User: The target is an antibiotic biosynthesis monooxygenase from Croceicoccus, possibly a single domain of it.

Target sequence: MQVIVAGWIKMAGDAAPTLQSATGHIDAALAEKGCLAYEWAVYPDKPDTILVFERWDSVDTLIAHLNAEPYFAMGGHLEAAGIAGADVLCHSVTGSQNIYGNDGLIAEEIFGQRTR

Starting nanobody, numbered sequentially along the chain: EVQLVESGGGLVQPGGSLRLSCTASGMINGFSWMGWYRQAPGNQRELAATIGFFGTTKYADSVKGRFTISRDKNTVYLQMNSLKPEDTAVYYCHLKLTSLDGSSDHYWGQGTQVTVSS

In silico complex, binder last:
């Protein structure tokens, strides 16, 4: 069962320089077994806020990451720059579907509920 | 409710070593900093060393290279080597907890005397 990690981290100052120097930590996390996505981006209208999005192929691979060097390296990188707050949750995934079909239109149903 | 349990300290000759420890009872989060502030008679309390949850360390210039702070979850250790008479002070364990909304709470230990003298 896949897990999505999603939320935001607020930095004490501008987040862009911190993320620009974090690419090595991001690459290391992407190389971990079971990492399907590992995205960290500056929030468009809040320069101190980082949007975090991760996908792991199981709870076990997320737990392994939380005990692995890339996790602590990123955490230490952010800690040194100054963390001001965070709201990051992990979500168990029971189902996934495309929102858009190959025709570019919104799917007629989302998890069995009609869109139109 | 957080409580800090300190141990270590004592009397030592110049050039000697001491190791302090401090354990926080209760909740600790990834925004926590633990360490020691020290206060000599007649002086203001000053940071000696502190360490973040992820291992970022900060030291006062006066102890850098001689003191080493380390952390294992809720327990923090201060290894004090090459002690000098000017290191004589009461050492207070300190915990900073920052909530997810950015507000901070500070907790202090009772203090541990360190005396460096012949």
């Amino acid at each position: 069962m896949q897990v999505i990690v999603a939320g935001w981290i607020k930095m004490a100052g501008d987040a862009a320089p911190t993320l620009q120097s974090a690419t090595g930590h991001i690459d290391a996390a992407l190389a971990e077994k079971g990492c399907l996505a590992y995205e960290w981006a500056v929030y468009p209208d809040k320069p101190d806020t980082i949007l975090v999005f991760e996908r792991w192929d199981s709870v076990d691979t997320l737990i392994a990451h939380l005990n692995a060097e890339p996790y602590f390296a990123m955490g230490g990188h952010l800690e040194a720059a100054g963390i001001a707050g965070a709201d990051v949750l992990c979500h168990s995934v029971t189902g996934s579907q495309n929102i858009y079909g190959n025709d570019g239109l919104i799917a007629e149903e989302i998890f069995g509920q009609r869109t139109r | 409710e957080v409580q800090l349990v300190e141990s270590g300290g004592g009397l030592v000759q110049p050039g000697g070593s001491l190791r302090l420890s401090c354990t926080a009872s209760g909740m600790i989060n990834g925004f926590s900093w633990m360490g020691w502030y020290r206060q000599a008679p007649g002086n203001q309390r000053e940071l000696a060393a502190t360490i973040g949850f992820f291992g970022t360390t900060k030291y006062a210039d006066s102890v850098k290279g001689r003191f080493t702070i380390s952390r294992d979850k809720n327990t923090v250790y201060l290894q004090m080597n090459s002690l000098k008479p000017e290191d004589t002070a009461v050492y207070y364990c300190h915990l900073k907890l920052t909530s997810l909304d950015g507000s901070s709470d500070h907790y202090w230990g009772q203090g541990t005397q360190v005396t460096v003298s012949s």

Model: All structures and binding effects discussed here are computed predictions, and none has been measured.

User: What happens when the nanobody takes G52S in CDR2 together with G102S in CDR3?

Model: The pair gives a predicted loss. In the starting design, G52 only grazes the target's E79, and G102 grazes the target's A84. With two serines, the variant has no reliable pose, so there are no new contacts to read. Either glycine could matter, and this variant cannot tell them apart.

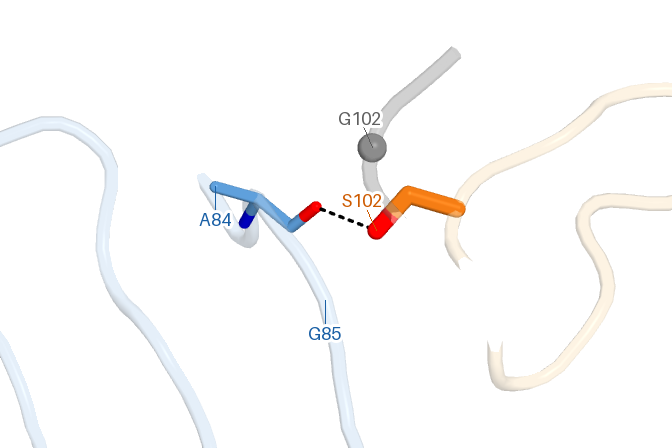
G102S beside the target's A84 and G85, with the old side chain in gray, the new one in orange and target residues in blue. Throughout, dashed lines are the polar contacts of just the one model drawn; only those that persist from model to model count as bonds in the text.

User: What about G52A by itself?

Model: That is also a predicted loss. Glycine lies just within reach of the target's E79, and adding a single methyl group leaves the pose uncertain. Position 52 directly precedes binder residues 53 to 56, whose backbone hydrogen-bonds to E79. The loop may need glycine's small size or its unusual backbone freedom to take that shape.

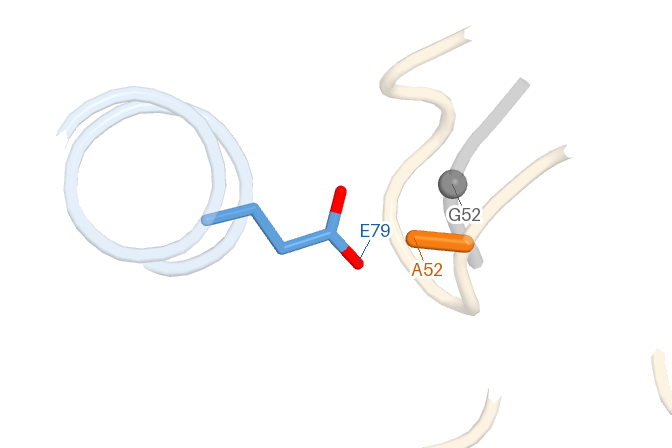
G52A shown with the target's E79.

User: How does L100F in CDR3 fare?

Model: Predicted binding stays about the same. Leucine rests against A86 on a target strand, and phenylalanine does likewise. The larger ring finds no additional partner, so it seems to be tolerated without adding anything. The starting design remains the baseline.

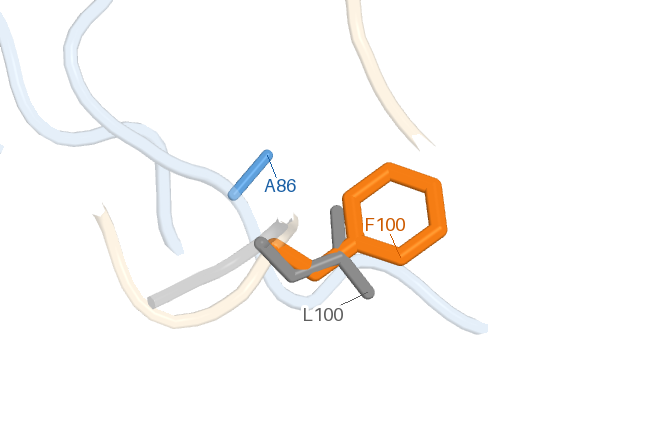
L100F shown with the target's A86.

User: And G52Y?

Model: The prediction is a large loss. Glycine's light touch on the target's E79 gives way to a variant that cannot be placed with confidence. Tyrosine fares worse than alanine, which suggests that bulk is part of the problem here.

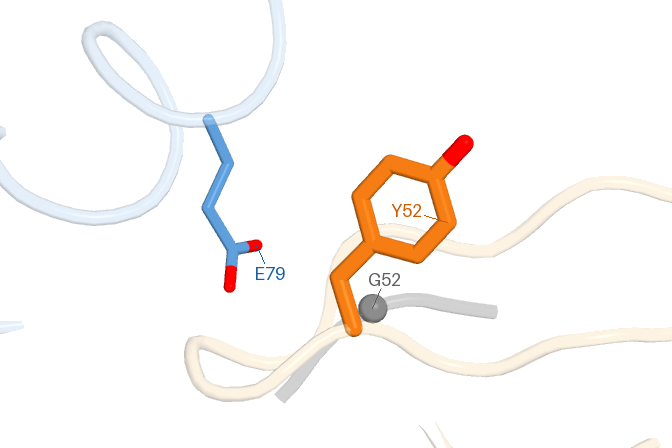
G52Y shown with the target's E79.

User: What comes of F54H in CDR2 combined with L100I in CDR3?

Model: Together they bring a predicted loss. F54 lies against the target's Y71, F72, G75, G76 and E79, all helical residues, while its backbone hydrogen-bonds to E79. L100 contacts the target's A86. The variant has no dependable pose. Histidine is smaller and more polar than phenylalanine and may suit that largely nonpolar patch less well, but isoleucine could share the blame.

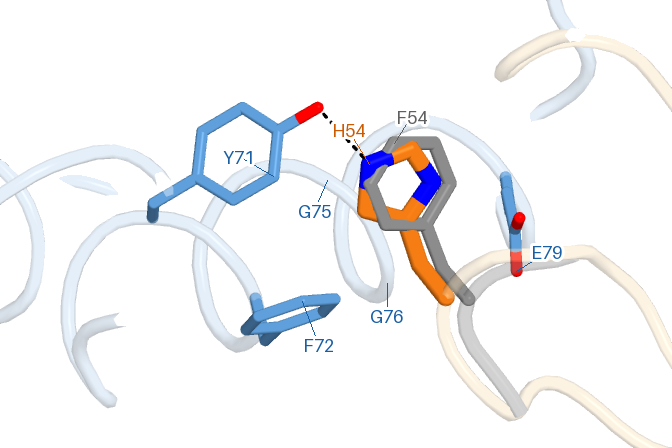
F54H shown with the target's Y71, F72, G75, G76 and E79.

User: What does G52L do?

Model: It causes a large predicted loss. Where glycine brushes the target's E79, leucine leaves no trustworthy pose. An aliphatic side chain does about as poorly as an aromatic one, consistent with there being little room at this point in the loop.

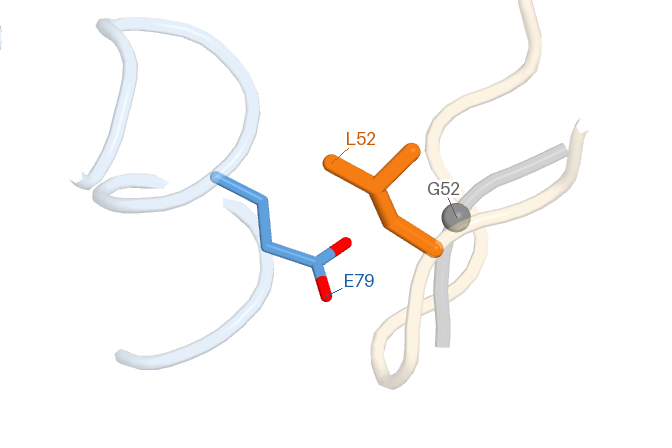
G52L shown with the target's E79.

User: How about F31Y in CDR1 with S99G in CDR3?

Model: This is a predicted gain, and both swaps enter the baseline. F31 contacts the target's I83 and A86. Tyrosine keeps I83, gives up A86, and both packs against and hydrogen-bonds to the target's E79, plausibly through its added hydroxyl. S99 has no consistent partner, whereas G99 lightly touches A86. The new hydrogen bond is an attractive explanation, but glycine may also help CDR3 settle, and their contributions are not separated.

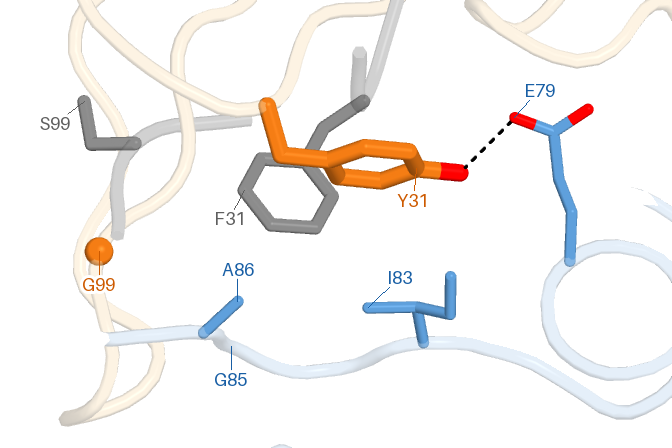
F31Y and S99G shown with the target's E79, I83, G85 and A86.

User: On that baseline, what is the effect of F54I and T56N, both in CDR2?

Model: A large loss is predicted. In the baseline, F54 covers the target helix, and T56 packs against the target's E79 and hydrogen-bonds to it through both backbone and side chain. The variant's pose is uncertain. Isoleucine lacks a flat ring and asparagine places its polar groups differently from threonine, so either swap could disturb the loop's fit.

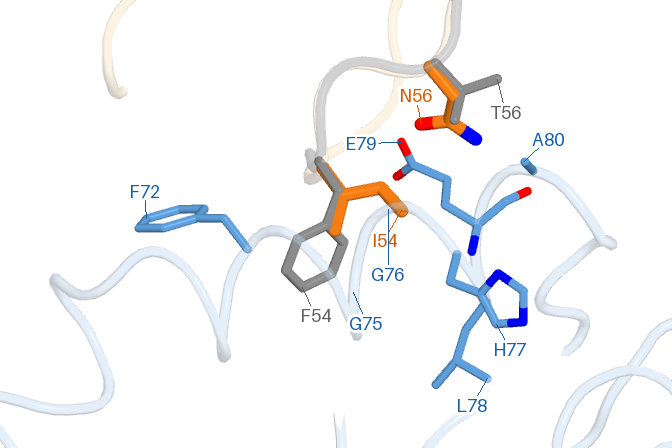
F54I and T56N, with the variant laid onto the earlier design's pose, beside the target's F72 and G75 through A80.

User: What about G99A?

Model: The prediction is essentially unchanged. Glycine skims the target's A86, while alanine skims A84 and G85. One faint contact is traded for others, so a methyl group appears acceptable in this version of CDR3. The baseline keeps G99.

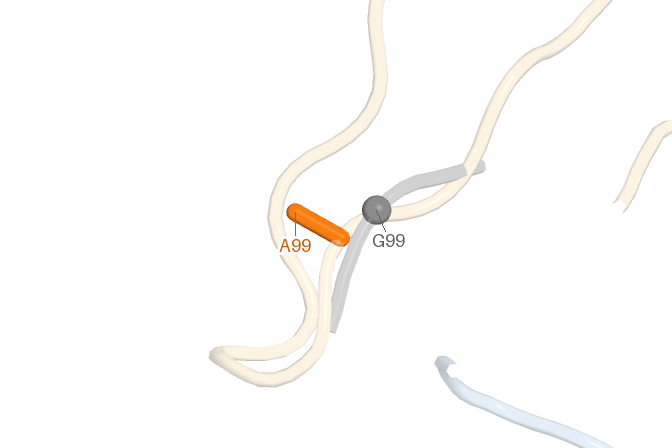
G99A, with no target residue close enough to be drawn.

User: And F54H paired with L100V?

Model: That pair leads to a large predicted loss. The baseline has F54 on the target helix and L100 now against the target's D87, but the variant yields no reliable arrangement. Both variants containing H54 lose ground, which casts suspicion on histidine. Both also put a beta-branched residue at 100, however, so neither isolates it.

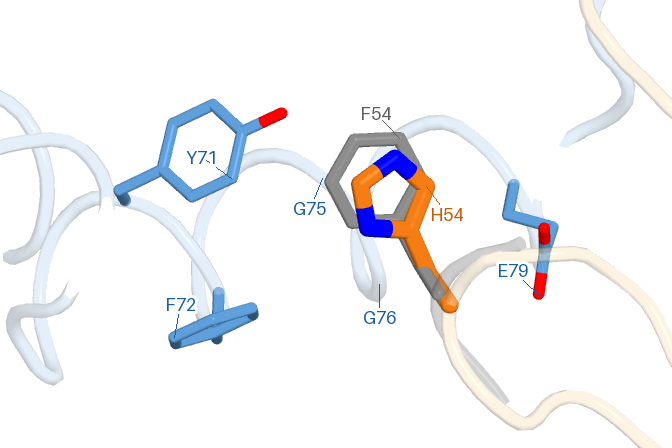
F54H shown with the target's Y71, F72, G75, G76 and E79.

User: What does F54R do alone?

Model: On its own it produces a large predicted loss. Phenylalanine spans the target's Y71, F72, G75, G76 and E79, whereas the arginine variant has no convincing pose. The two target glycines have no side chains, probably leaving a flat surface that suits a ring beside the aromatic Y71 and F72. A flexible, charged side chain seems a poor substitute, even with acidic E79 nearby.

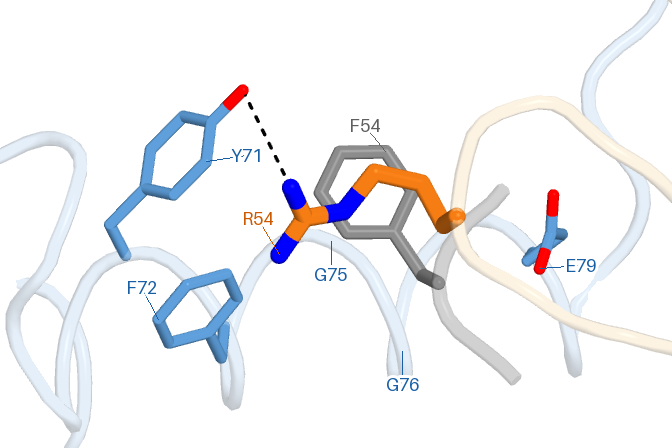
F54R shown with the target's Y71, F72, G75, G76 and E79.

User: How does Y31R turn out?

Model: It comes out as a predicted loss. Tyrosine hydrogen-bonds to the target's E79 and packs against E79 and I83. Arginine could in principle form a salt bridge with the glutamate, but in the model it only brushes the target's I83, G85 and A86. Losing both the ring's packing and the hydrogen bond probably accounts for the drop.

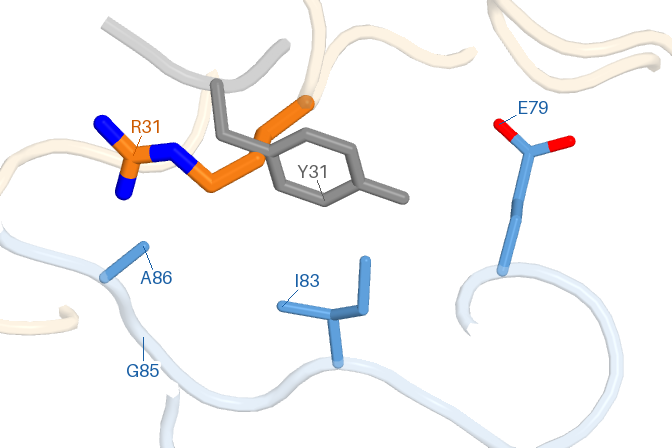
Y31R shown with the target's E79, I83, G85 and A86.

User: What follows from T98I and L100P in CDR3?

Model: They deliver a predicted gain and are both carried forward. T98 lightly touches the target's A84 and G85, and isoleucine extends that faint contact to I83. P100 sits against the target's D87, just as leucine does. Such small contact changes do not explain the result. Proline may stiffen the loop in a useful shape, or isoleucine may suit its nonpolar neighbors better, but neither can be credited alone.

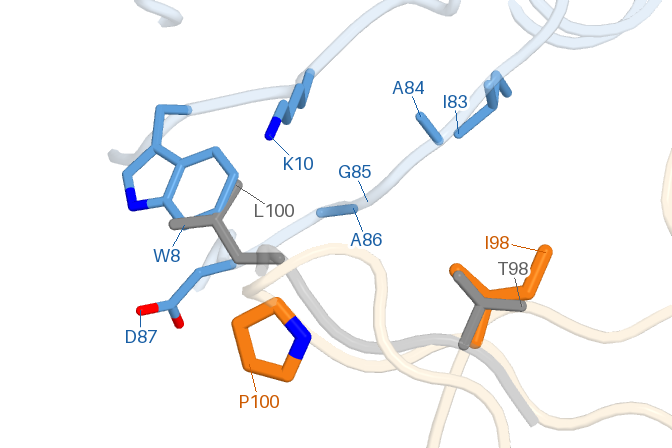
L100P and T98I shown with the target's W8, K10 and I83 through D87.

User: What about G102N?

Model: There is no clear predicted change. Glycine grazes the target's A84 and G85, while asparagine packs against the target's K10. Elsewhere in the binder, I98 settles onto G85 and G99 forms a backbone-to-backbone hydrogen bond with the target's A86. These added contacts bring no evident advantage, so the baseline keeps G102.

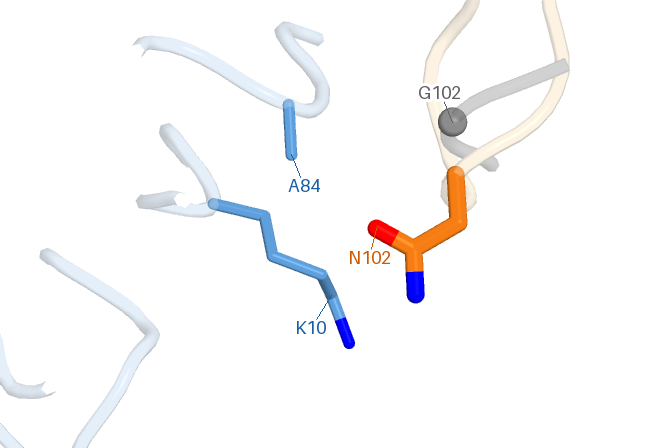
G102N shown with the target's K10 and A84.

User: How does G52Y behave on the current baseline?

Model: Again the result is a large predicted loss. This time there is a pose to read: tyrosine presses against the target's E79, which glycine only brushes, and the binder's W33 loses its own contact with E79. The binder's I98 gains packing against the target's A84 and G85, evidently without compensating. The ring may be crowding the arrangement around the glutamate, in keeping with the other swaps at 52.

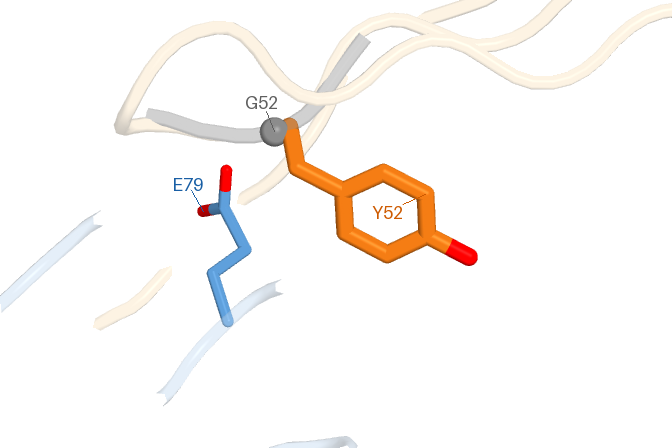
G52Y shown with the target's E79.

User: And G102H?

Model: Histidine brings a predicted gain and joins the baseline. In place of glycine's faint contacts with the target's A84 and G85, H102 packs against K10 and A84 and forms a backbone-to-backbone hydrogen bond with A84. The binder's I98 now rests on G85, G99 hydrogen-bonds to the backbone of A86, and D101 meets K10. The changes at 98 and 99 also appear with asparagine, without a gain, so histidine's hold on A84 and the D101 contact are the likelier sources of the benefit.

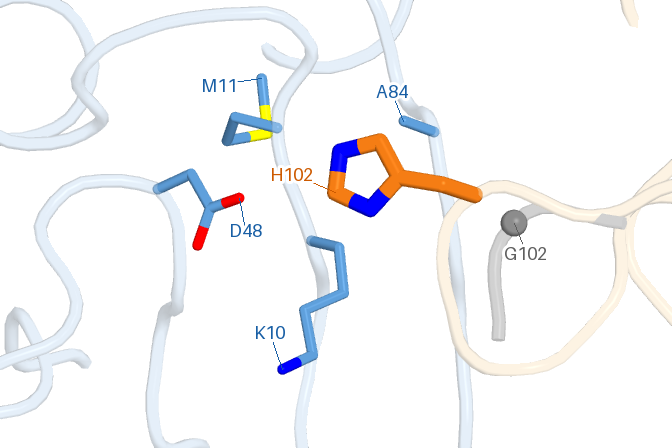
G102H shown with the target's K10, M11, D48 and A84.

User: What happens with T56K in CDR2 and G99H in CDR3?

Model: The combination gives a large predicted loss. K56 retains threonine's packing and backbone hydrogen bond with the target's E79, but loses the side-chain hydrogen bond and forms no salt bridge in its place. H99 has no stable target contact, so glycine's backbone bond to A86 disappears. The binder's I98 also leaves G85, and D101 loses both its packing and the salt bridge it makes with the target's K10 in the baseline. Both loops give up contacts, so the loss cannot be assigned to one swap.

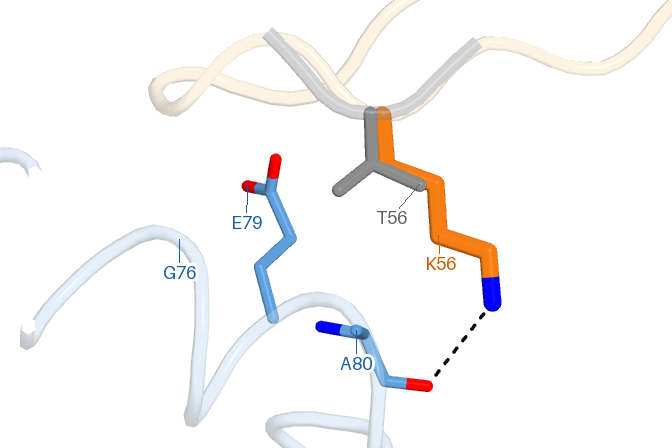
T56K shown with the target's G76, E79 and A80.

User: What does G99P do?

Model: The outcome is a predicted loss. Glycine's backbone hydrogen bond to the target's A86 dwindles to a slight touch. Further along the loop, D101 loses its packing and salt bridge with the target's K10, and H102 loses its backbone bond to A84. Proline has no backbone NH to donate and restricts the chain's angles, either of which could pull CDR3 away from the target strand. The baseline keeps G99.

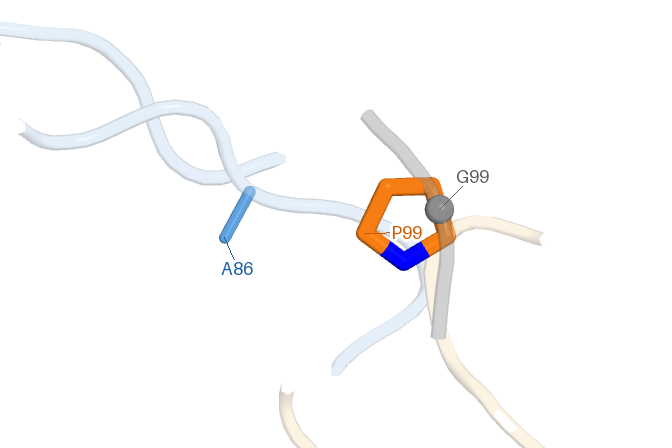
G99P shown with the target's A86.

User: Which design is best overall?

Model: It is the baseline carrying F31Y, T98I, S99G, L100P and G102H. It shows a large predicted gain over the starting nanobody, and its interface is modelled with confidence.

Final sequence: EVQLVESGGGLVQPGGSLRLSCTASGMINGYSWMGWYRQAPGNQRELAATIGFFGTTKYADSVKGRFTISRDKNTVYLQMNSLKPEDTAVYYCHLKLIGPDHSSDHYWGQGTQVTVSS

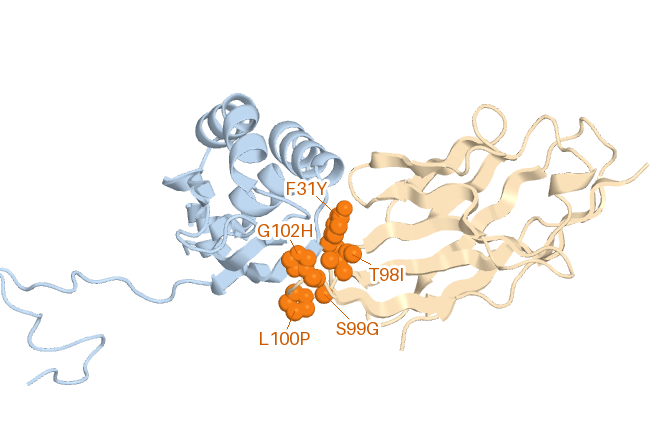
The whole final complex, with the target in pale blue, the binder in pale orange and the side chains that differ from the start as orange spheres.

User: What does this target want from a binder?

Model: The predictions favor a binder that engages two neighboring surfaces. The first is the helix around the target's E79. The binder's backbone from 53 to 56 hydrogen-bonds to this glutamate, the side chains of Y31 and T56 add further bonds, and W33 packs against it. Position 54 favors phenylalanine, lying across the target's Y71, F72, G75 and G76. Position 52 favors glycine, with even alanine giving a predicted loss and bulky residues a large one.

The second is the target's strand from A84 to D87, together with K10. Here the favored CDR3 has nonpolar I98 against G85, a small G99 bonded to the backbone of A86, P100 against D87, acidic D101 paired with K10, and H102 contacting both K10 and A84. The support for I98 and P100 comes only as a pair, as does that for introducing Y31 and G99.

The predictions argue against adding a side chain at 52, replacing the ring at 54, or putting proline at 99, and histidine there is suspect. They also give no support to offering E79 a positive charge: arginine at 31 or 54 and the variant with lysine at 56 all bring predicted losses. What they favor around that glutamate is neutral hydrogen-bond donors and well-placed aromatic rings.